Engineer: The target is F-box only protein 36b from Acanthomorphata, possibly just one domain of it. Its site combines an N-terminal stretch with helices and loops rich in leucine, isoleucine and tyrosine.

The target sequence is MASLLTEPLFEISGSGPPPNNNFYSLTVTKAEVIWRWWRISPRSVYRTSKPGQLKESHQDFLDDPELQRDVSMVFGLHILQYIKALCQGHYDYLERLPDSLLLRIINYLELEHVVQLERTSHKLRQLCGSEEFWEQAVRQRCNTVSADVAALALQVGWRSIFFTHKLQLQKLISRRKLKSEELPHPGVAPELSLGTDSHSDPRSSSHCEDQNPEQTCGSKS

The starting design, a three-helix minibinder of 90 residues, is MDEELLEEIKELREEMLKALQEAIKLALEVMDSFPSPEEKKKFKKRAGKVLKLQAKMGKAAVKFFEDAISSGASSEELQEIADQWKEAFQ

A model of the two together, with the target as the first chain:
């Protein structure tokens, strides 16, 4: 499951309004609302007082008018309204999408924001690192992906294809074809290097055209 | 083209936009309700990051829907998108 919200979803603490002598903490996690309180007191109450704690599921909180009243009295109506919206799921609307749809949507993000998504959760890191995501990214940037490029991608990965400059890609395809046509004759093997650490502009790729007459990469249109 | 399906997809897009706008509104309303500048700063740092990413994801989703509508996606593809979206939002 992908999520843009990190835990805790919300935290706030503060003293109750006078004459209240408690200090309060409200925490919202993905599963619960956690209400804690401590008596703010000099020495005599300190010895006998234990922190209070109440944990409720999001739905139980929505169905608990007494806790809601306490929250509103301490932190005000706007804080209560925000907490209720979190419990109703109003702040992570995209978390519920199936992975296939989410991958398609993520391909419309600038690469900078894809990197930020990778940092939010293990699931989002998996999605943004998947072969499916990078294949879609290549195909979305290019009108057509040649069979030669697709075959190379099976060998080196679609992420590598996305970041490989057009000229380098042509070299790799040519070397691959030359190797497959030659029987193993050791005297004809030009050195090729795979640019896996590509600094090509990932979102403003040079050319993805099938009809580039200079390079087999022209079949990328 | 199935006009009912296209209208359903447009309604789902609008529901997403309304939900995002409501989330931003609520976050702005709480900004003046914190008991201290320290609590406000802590909230602003966390909520600001999340809301910025949600806004970018919302824009990406809008572009996705617009492309699906305008690019002539099949009725089967559009139905699948609508079904997946409704399942996610109940």
């Amino acid at each position: 499951m992908a999520s843009l919200l990190t835990e805790p979803l919300f935290e706030i603490s503060g003293s109750g309004p006078p004459p209240n002598n408690n200090f309060y903490s409200l925490t919202v996690t993905k599963a619960e609302v956690i209400w804690r309180w401590w008596r703010i007191s000099p020495r005599s109450v300190y010895r006998t007082s234990k922190p209070g704690q109440l944990k409720e599921s999001h739905q139980d909180f929505l169905d608990d008018p007494e806790l809601q009243r306490d929250v509103s009295m301490v932190f005000g109506l706007h804080i209560l309204q925000y907490i209720k919206a979190l419990c109703q799921g109003h702040y992570d609307y995209l978390e519920r999408l199936p992975d296939s749809l989410l991958l398609r949507i993520i391909n419309y993000l600038e690469l900078e924001h894809v990197v930020q998504l990778e940092r939010t959760s293990h699931k989002l890191r998996q999605l943004c690192g998947s072969e499916e995501f990078w294949e879609q990214a290549v195909r979305q940037r290019c009108n057509t992906v040649s069979a030669d490029v697709a075959a190379l991608a099976l060998q080196v990965g679609w992420r590598s294809i996305f970041f490989t400059h057009k000229l380098q890609l042509q070299k790799l395809i040519s070397r691959r074809k030359l190797k497959s046509e030659e029987l193993p004759h050791p005297g004809v093997a030009p050195e090729l290097s795979l640019g896996t650490d590509s600094h090509s502009d990932p979102r403003s790729s040079s050319h993805c055209e099938d009809q580039n007459p200079e390079q087999t990469c022209g079949s990328k249109s | 083209m199935d006009e009912e399906l296209l209208e359903e997809i447009k309604e789902l897009r609008e529901e997403m936009l309304k939900a995002l706008q409501e989330a931003i509104k609520l976050a702005l309303e709480v900004m003046d309700s914190f008991p201290s500048p320290e609590e406000k700063k802590k909230f602003k740092k966390r909520a600001g990051k999340v809301l910025k990413l949600q806004a970018k994801m919302g824009k990406a989703a809008v572009k996705f829907f617009e492309d699906a509508i305008s690019s002539g996606a099949s009725s089967e593809e559009l139905q699948e998108i609508a079904d997946q979206w409704k399942e996610a939002f109940q």

Analyst: All the structures and outcomes here are computed rather than measured, so real binding may differ. Each mutant is compared with the parent sequence, meaning the best design so far.

Engineer: What does A to N at position 23 of the binder do?

Analyst: A23, in helix 1, rests against target Y91. Predicted affinity increases, and this becomes the parent sequence. N23 keeps that contact, while binder M16 gains target Y93 and binder L53 gains target L4. The benefit may come from the binder settling differently.

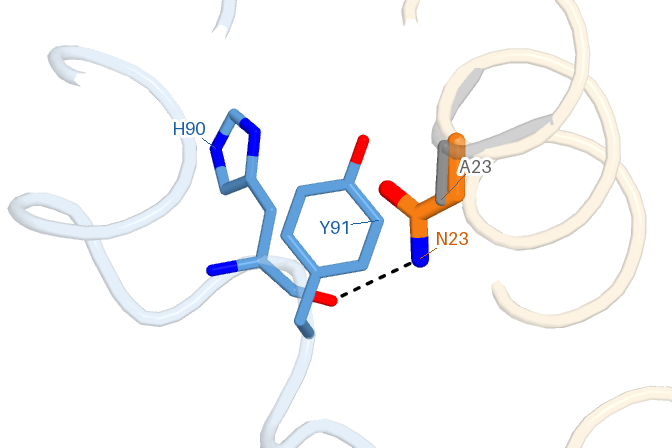
A to N at position 23 near target H90 and Y91, with the old side chain gray, the new one orange and target residues blue. In every panel, a dashed line is a polar contact in that particular model; only those that persist from model to model count as bonds in the text.

Engineer: And A to M at position 27, with F to L at position 89?

Analyst: A27 in helix 1 only grazes target Y82 and Y91, and F89 in helix 3 meets target Y93. Predicted affinity is about the same, so neither change stays. M27 reaches Y82 and L89 keeps Y93, suggesting that this contact doesn't require an aromatic partner.

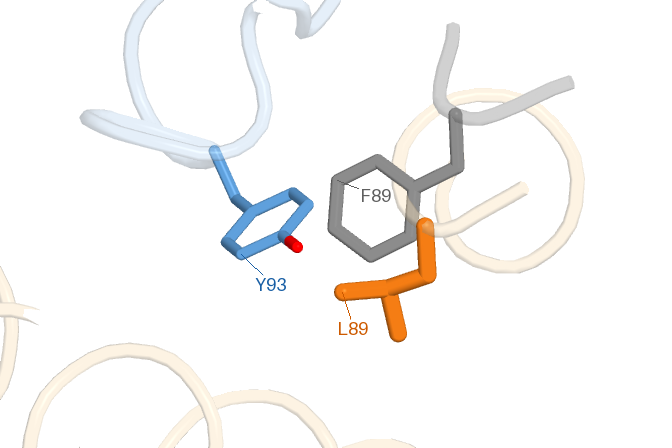
F to L at position 89, beside target Y93.

Engineer: What about F to M at position 34?

Analyst: F34, in the loop after helix 1, touches target F10, I12 and I79. The mutant ranks level with the parent sequence, which stays. Methionine retains F10 and I12, so a flexible hydrophobic side chain seems an adequate substitute.

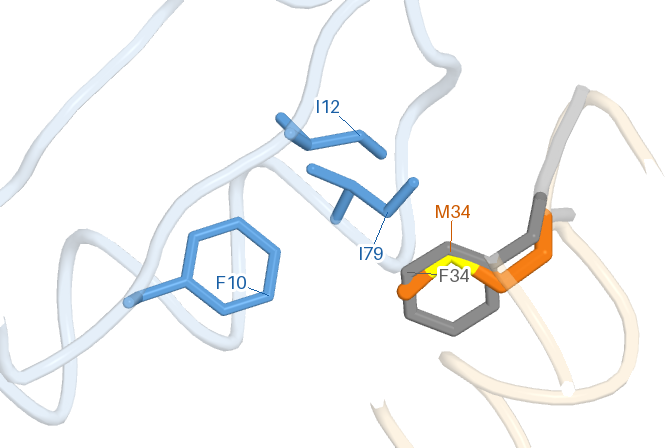
F to M at position 34, with target F10, I12 and I79.

Engineer: How about R to K at position 46, plus W to F at position 85?

Analyst: R46 in helix 2 hydrogen-bonds to target T6 and the backbone of T6 and P8. W85 in helix 3 lies against target L97. Predicted affinity is higher, and both changes carry forward. K46 keeps the backbone bonds and adds target L5, while F85 touches target L97, L101 and I105. The smaller ring may fit this hydrophobic patch better, though either change could be responsible.

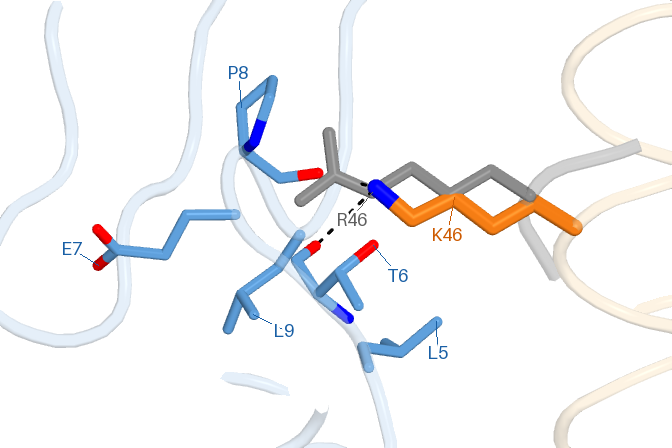
R to K at position 46, along target residues L5 to L9.

Engineer: What happens with A to R at position 19?

Analyst: A19 in helix 1 contacts target Y91 and Y93. Predicted affinity holds steady, and the change isn't kept. Arginine retains Y93 but lies near target R96, where repulsion between like charges may offset any benefit of a longer side chain.

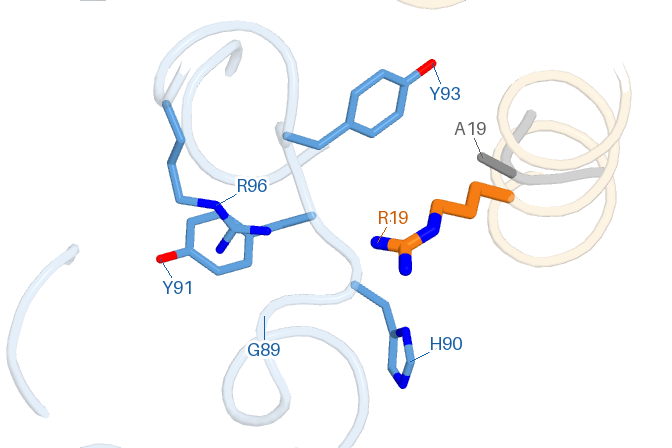
A to R at position 19, near target Y91, Y93 and R96.

Engineer: And K to Q at position 56, with M to L at position 57?

Analyst: In helix 2, K56 leans on target H113, and M57 on target L94, L109 and L117. This mutant ranks about the same, leaving the parent sequence in place. Q56 hydrogen-bonds to H113, whereas L57 keeps only L117. The new bond and the reduced packing may cancel out.

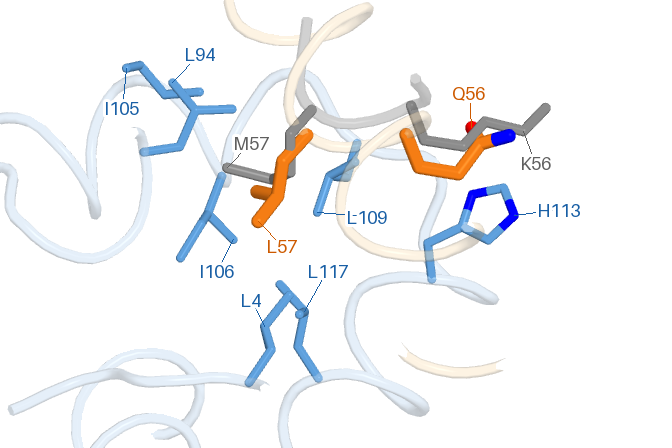
M to L at position 57 and K to Q at position 56, with target L94, L109, H113 and L117.

Engineer: What of F to R at position 34, with M to E at position 57?

Analyst: F34 now touches target F10 and I12, and M57 sits among the target's leucines. Predicted affinity decreases sharply, and both changes are dropped. The binder cannot be placed reliably, so its new contacts are unknown. Burying charge in hydrophobic patches is probably costly, but the two effects can't be separated.

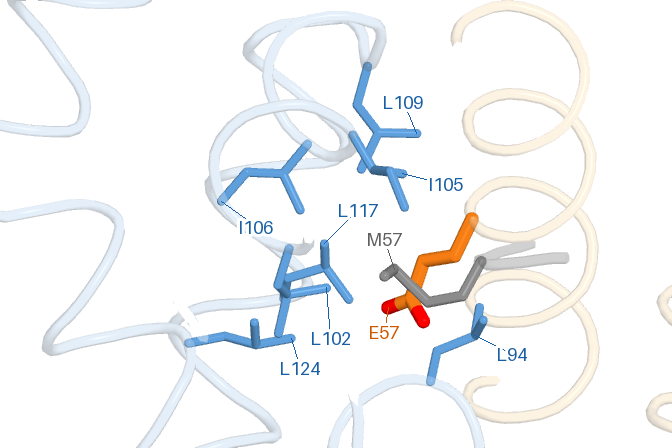
M to E at position 57, with target L94, I106, L109 and L117.

Engineer: How does Q to W at position 54 fare, alongside A to K at position 60?

Analyst: Both are in helix 2, with Q54 against target L4 and A60 against target Y108 and L109. The mutant ranks far lower and is discarded. W54 adds target L94 and a hydrogen bond to the target's Y91 backbone, and K60 keeps alanine's partners, while binder V30 loses target H78. These contacts don't explain so large a drop, though crowding or charge near L109 might.

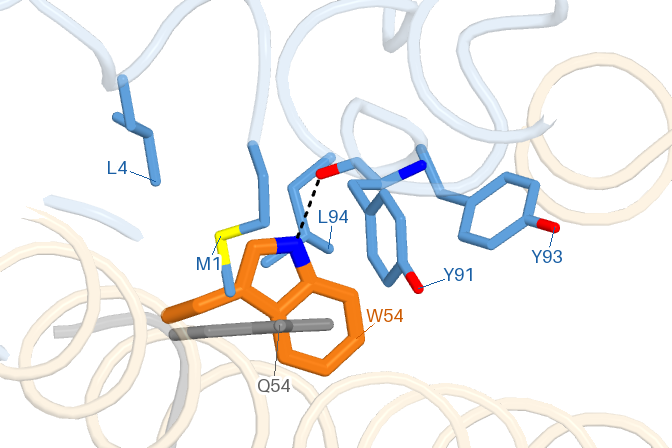
Q to W at position 54, near target L4, Y91 and L94.

Engineer: What about K to L at position 56?

Analyst: K56 lies along target H113. Predicted affinity is essentially unchanged, so lysine stays. Leucine also meets H113, suggesting that the charge is dispensable. Nearby contacts shift, with binder K49 and L53 gaining target T120 and binder M57 losing target L109.

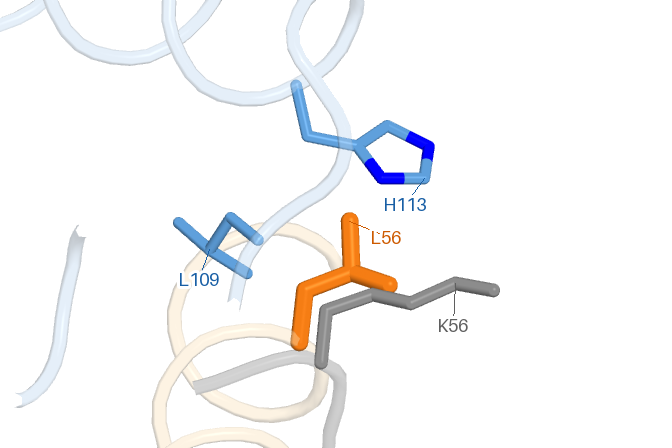
K to L at position 56, beside target L109 and H113.

Engineer: And E to F at position 22, with K to G at position 56?

Analyst: E22 in helix 1 touches target Y91, and K56 touches target H113. Predicted affinity is much lower, and neither change is kept. F22 finds no stable partner, G56 only brushes target L109 and H113, and binder E39 loses its bond to the target's S13 backbone. Glycine may weaken helix 2, but losing the Y91 contact could matter too.

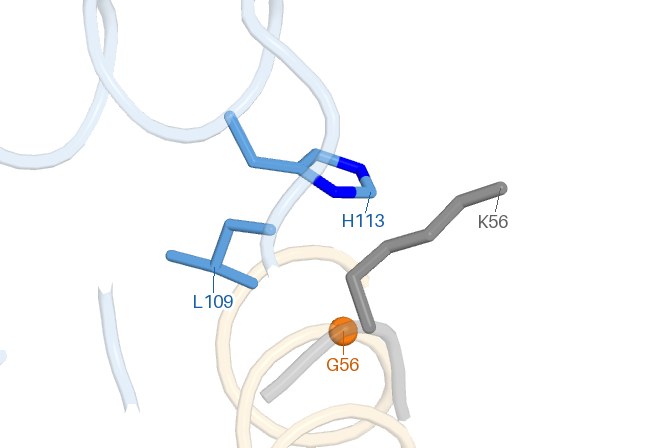
K to G at position 56, beside target L109 and H113.

Engineer: What does P to L at position 35 do?

Analyst: P35, in the loop, sits against target I12. There is a large decrease in predicted affinity, so proline stays. Leucine scarcely reaches I12, and binder E29, S33 and F34 lose target H78, I79 and F10, respectively. Proline's rigid ring probably shapes the loop so that its neighbors meet the target.

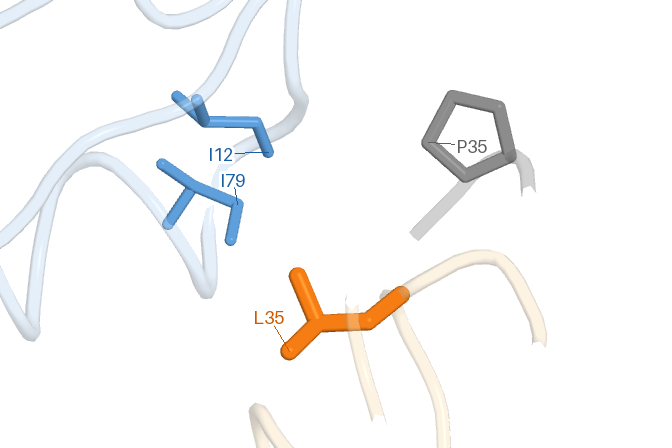
P to L at position 35 near target I12 and I79, with the old binder overlaid on the new pose.

Engineer: How about K to R at position 46, with F to L at position 64?

Analyst: K46 touches target L5 and bonds to the backbone of T6 and P8. F64 in helix 2 spans target L101, R104, I105 and Y108. The mutant ranks lower and is set aside. R46 keeps the backbone bonds but loses L5, and L64 loses L101 and I105. Reduced hydrophobic contact at either place could account for it.

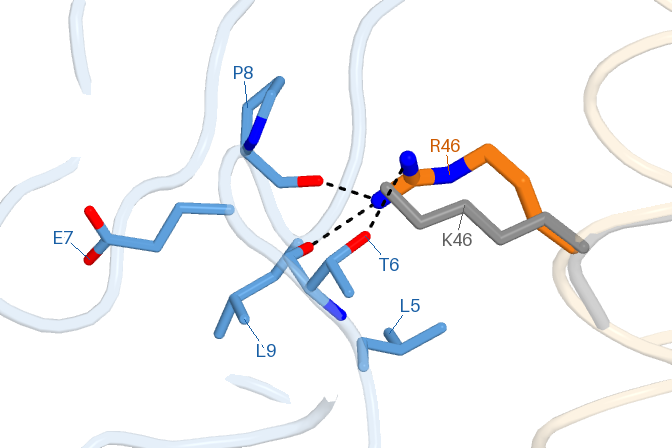
K to R at position 46, along target residues L5 to L9.

Engineer: And V to A at position 50, with Q to H at position 84?

Analyst: V50 in helix 2 meets target M1, L4 and L5, and Q84 in helix 3 meets target P98 and L101. Predicted affinity increases, and both changes join the parent sequence. A50 keeps L4 and L5, and H84 keeps both of glutamine's partners. No added contact explains the gain, although either side chain might fit more comfortably.

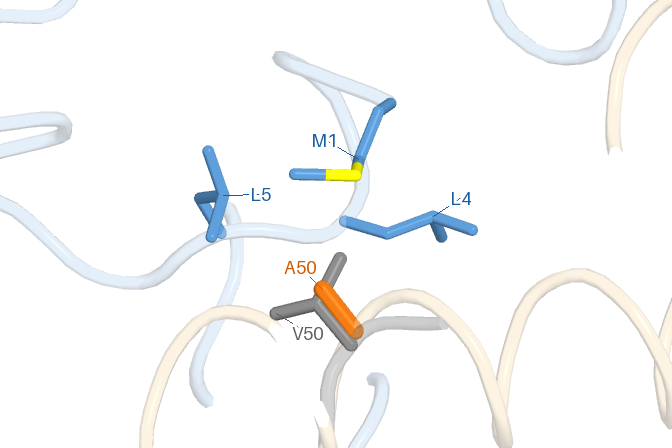
V to A at position 50, with target M1, L4 and L5.

Engineer: What happens with M to F at position 57?

Analyst: M57 contacts target L94, L109 and L117. Predicted affinity is similar, so methionine remains. The ring keeps L94 and exchanges the others for target Y93, L97, L102 and I105. This hydrophobic region seems broad enough to be filled in different ways.

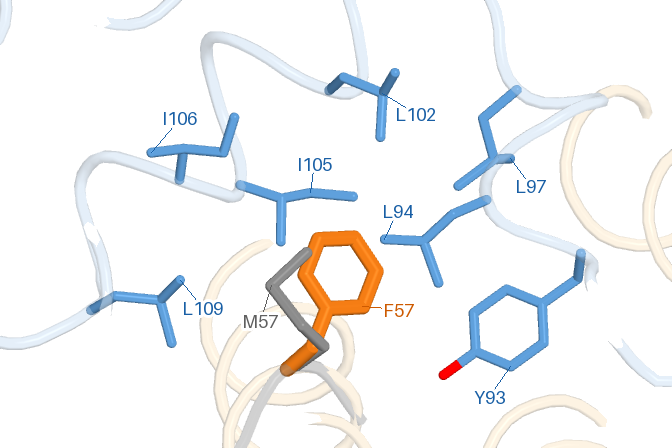
M to F at position 57, among target Y93, L94, L97, L102 and I105.

Engineer: What about K to R at position 46, with Q to I at position 54?

Analyst: K46 lies against target L5 and T6 and bonds to the nearby backbone, while Q54 touches target L4. Predicted affinity decreases, and the parent sequence stands. R46 again keeps the backbone bonds without L5, I54 retains L4, and binder A19 and E22 lose target Y91. Lysine may suit this stretch better, but position 46 never changes alone.

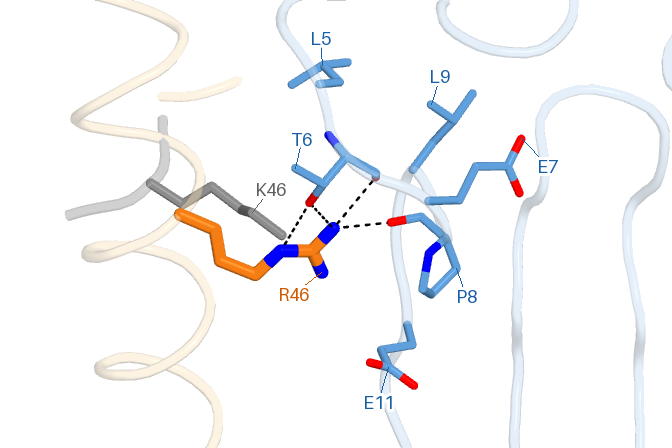
K to R at position 46, with target L5, T6, P8 and E11.

Engineer: And A to F at position 61?

Analyst: A61 in helix 2 sits against target I105. The mutant ranks lower, so alanine stays. F61 makes no consistent target contact, binder A19 and E22 lose target Y91, and binder A50 loses target L4. The ring is probably too large for the space and shifts the binder.

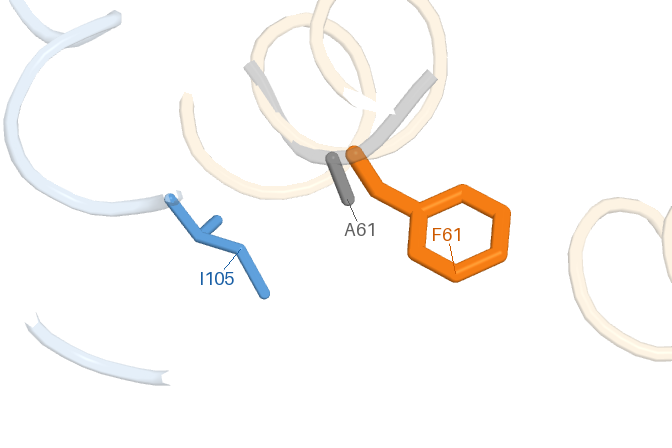
A to F at position 61, near target I105.

Engineer: Which design ranks highest overall?

Analyst: It is the one carrying A to N at position 23, R to K at position 46, V to A at position 50, Q to H at position 84 and W to F at position 85. Its predicted affinity is far higher than the starting design's, and its interface is modelled with confidence.

Its sequence is MDEELLEEIKELREEMLKALQENIKLALEVMDSFPSPEEKKKFKKKAGKALKLQAKMGKAAVKFFEDAISSGASSEELQEIADHFKEAFQ

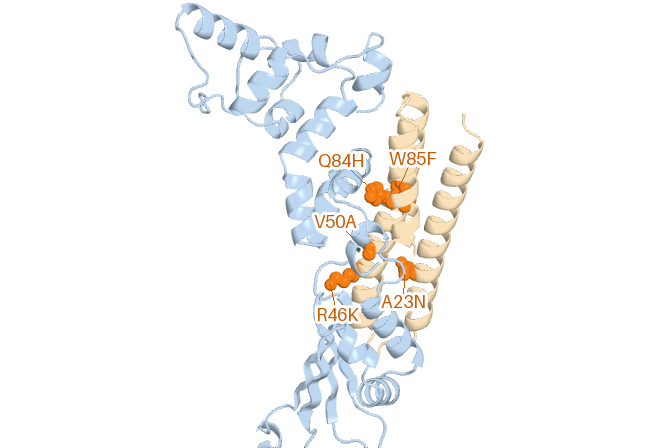
The whole final complex, with the target pale blue, the binder pale orange and side chains that differ from the start as orange spheres.

Engineer: So what does this target want from a binder?

Analyst: The predictions favor a hydrophobic center, with binder L53, M57, F64 and F85 covering the target's leucines and I105. Position 57 accepts methionine or phenylalanine, while position 61 favors a small side chain. In the loop, they favor proline at 35 beside a hydrophobic residue at 34, facing target F10 and I12. Paired changes point less firmly to phenylalanine at 64 and 85, alanine at 50 and 60, histidine at 84 and lysine at 46.

Around that center, asparagine is favored at 23, and position 56 tolerates different side chains that reach target H113. Binder E39, K42, D67 and E77 make modelled polar contacts with target S13, E11, Y108 and R104, respectively, though no mutant changes them. The predictions argue against bulk at 61 and leucine at 35 and, more tentatively, against charge at 34, 57 or 60, large hydrophobic residues at 22 or 54, and glycine at 56.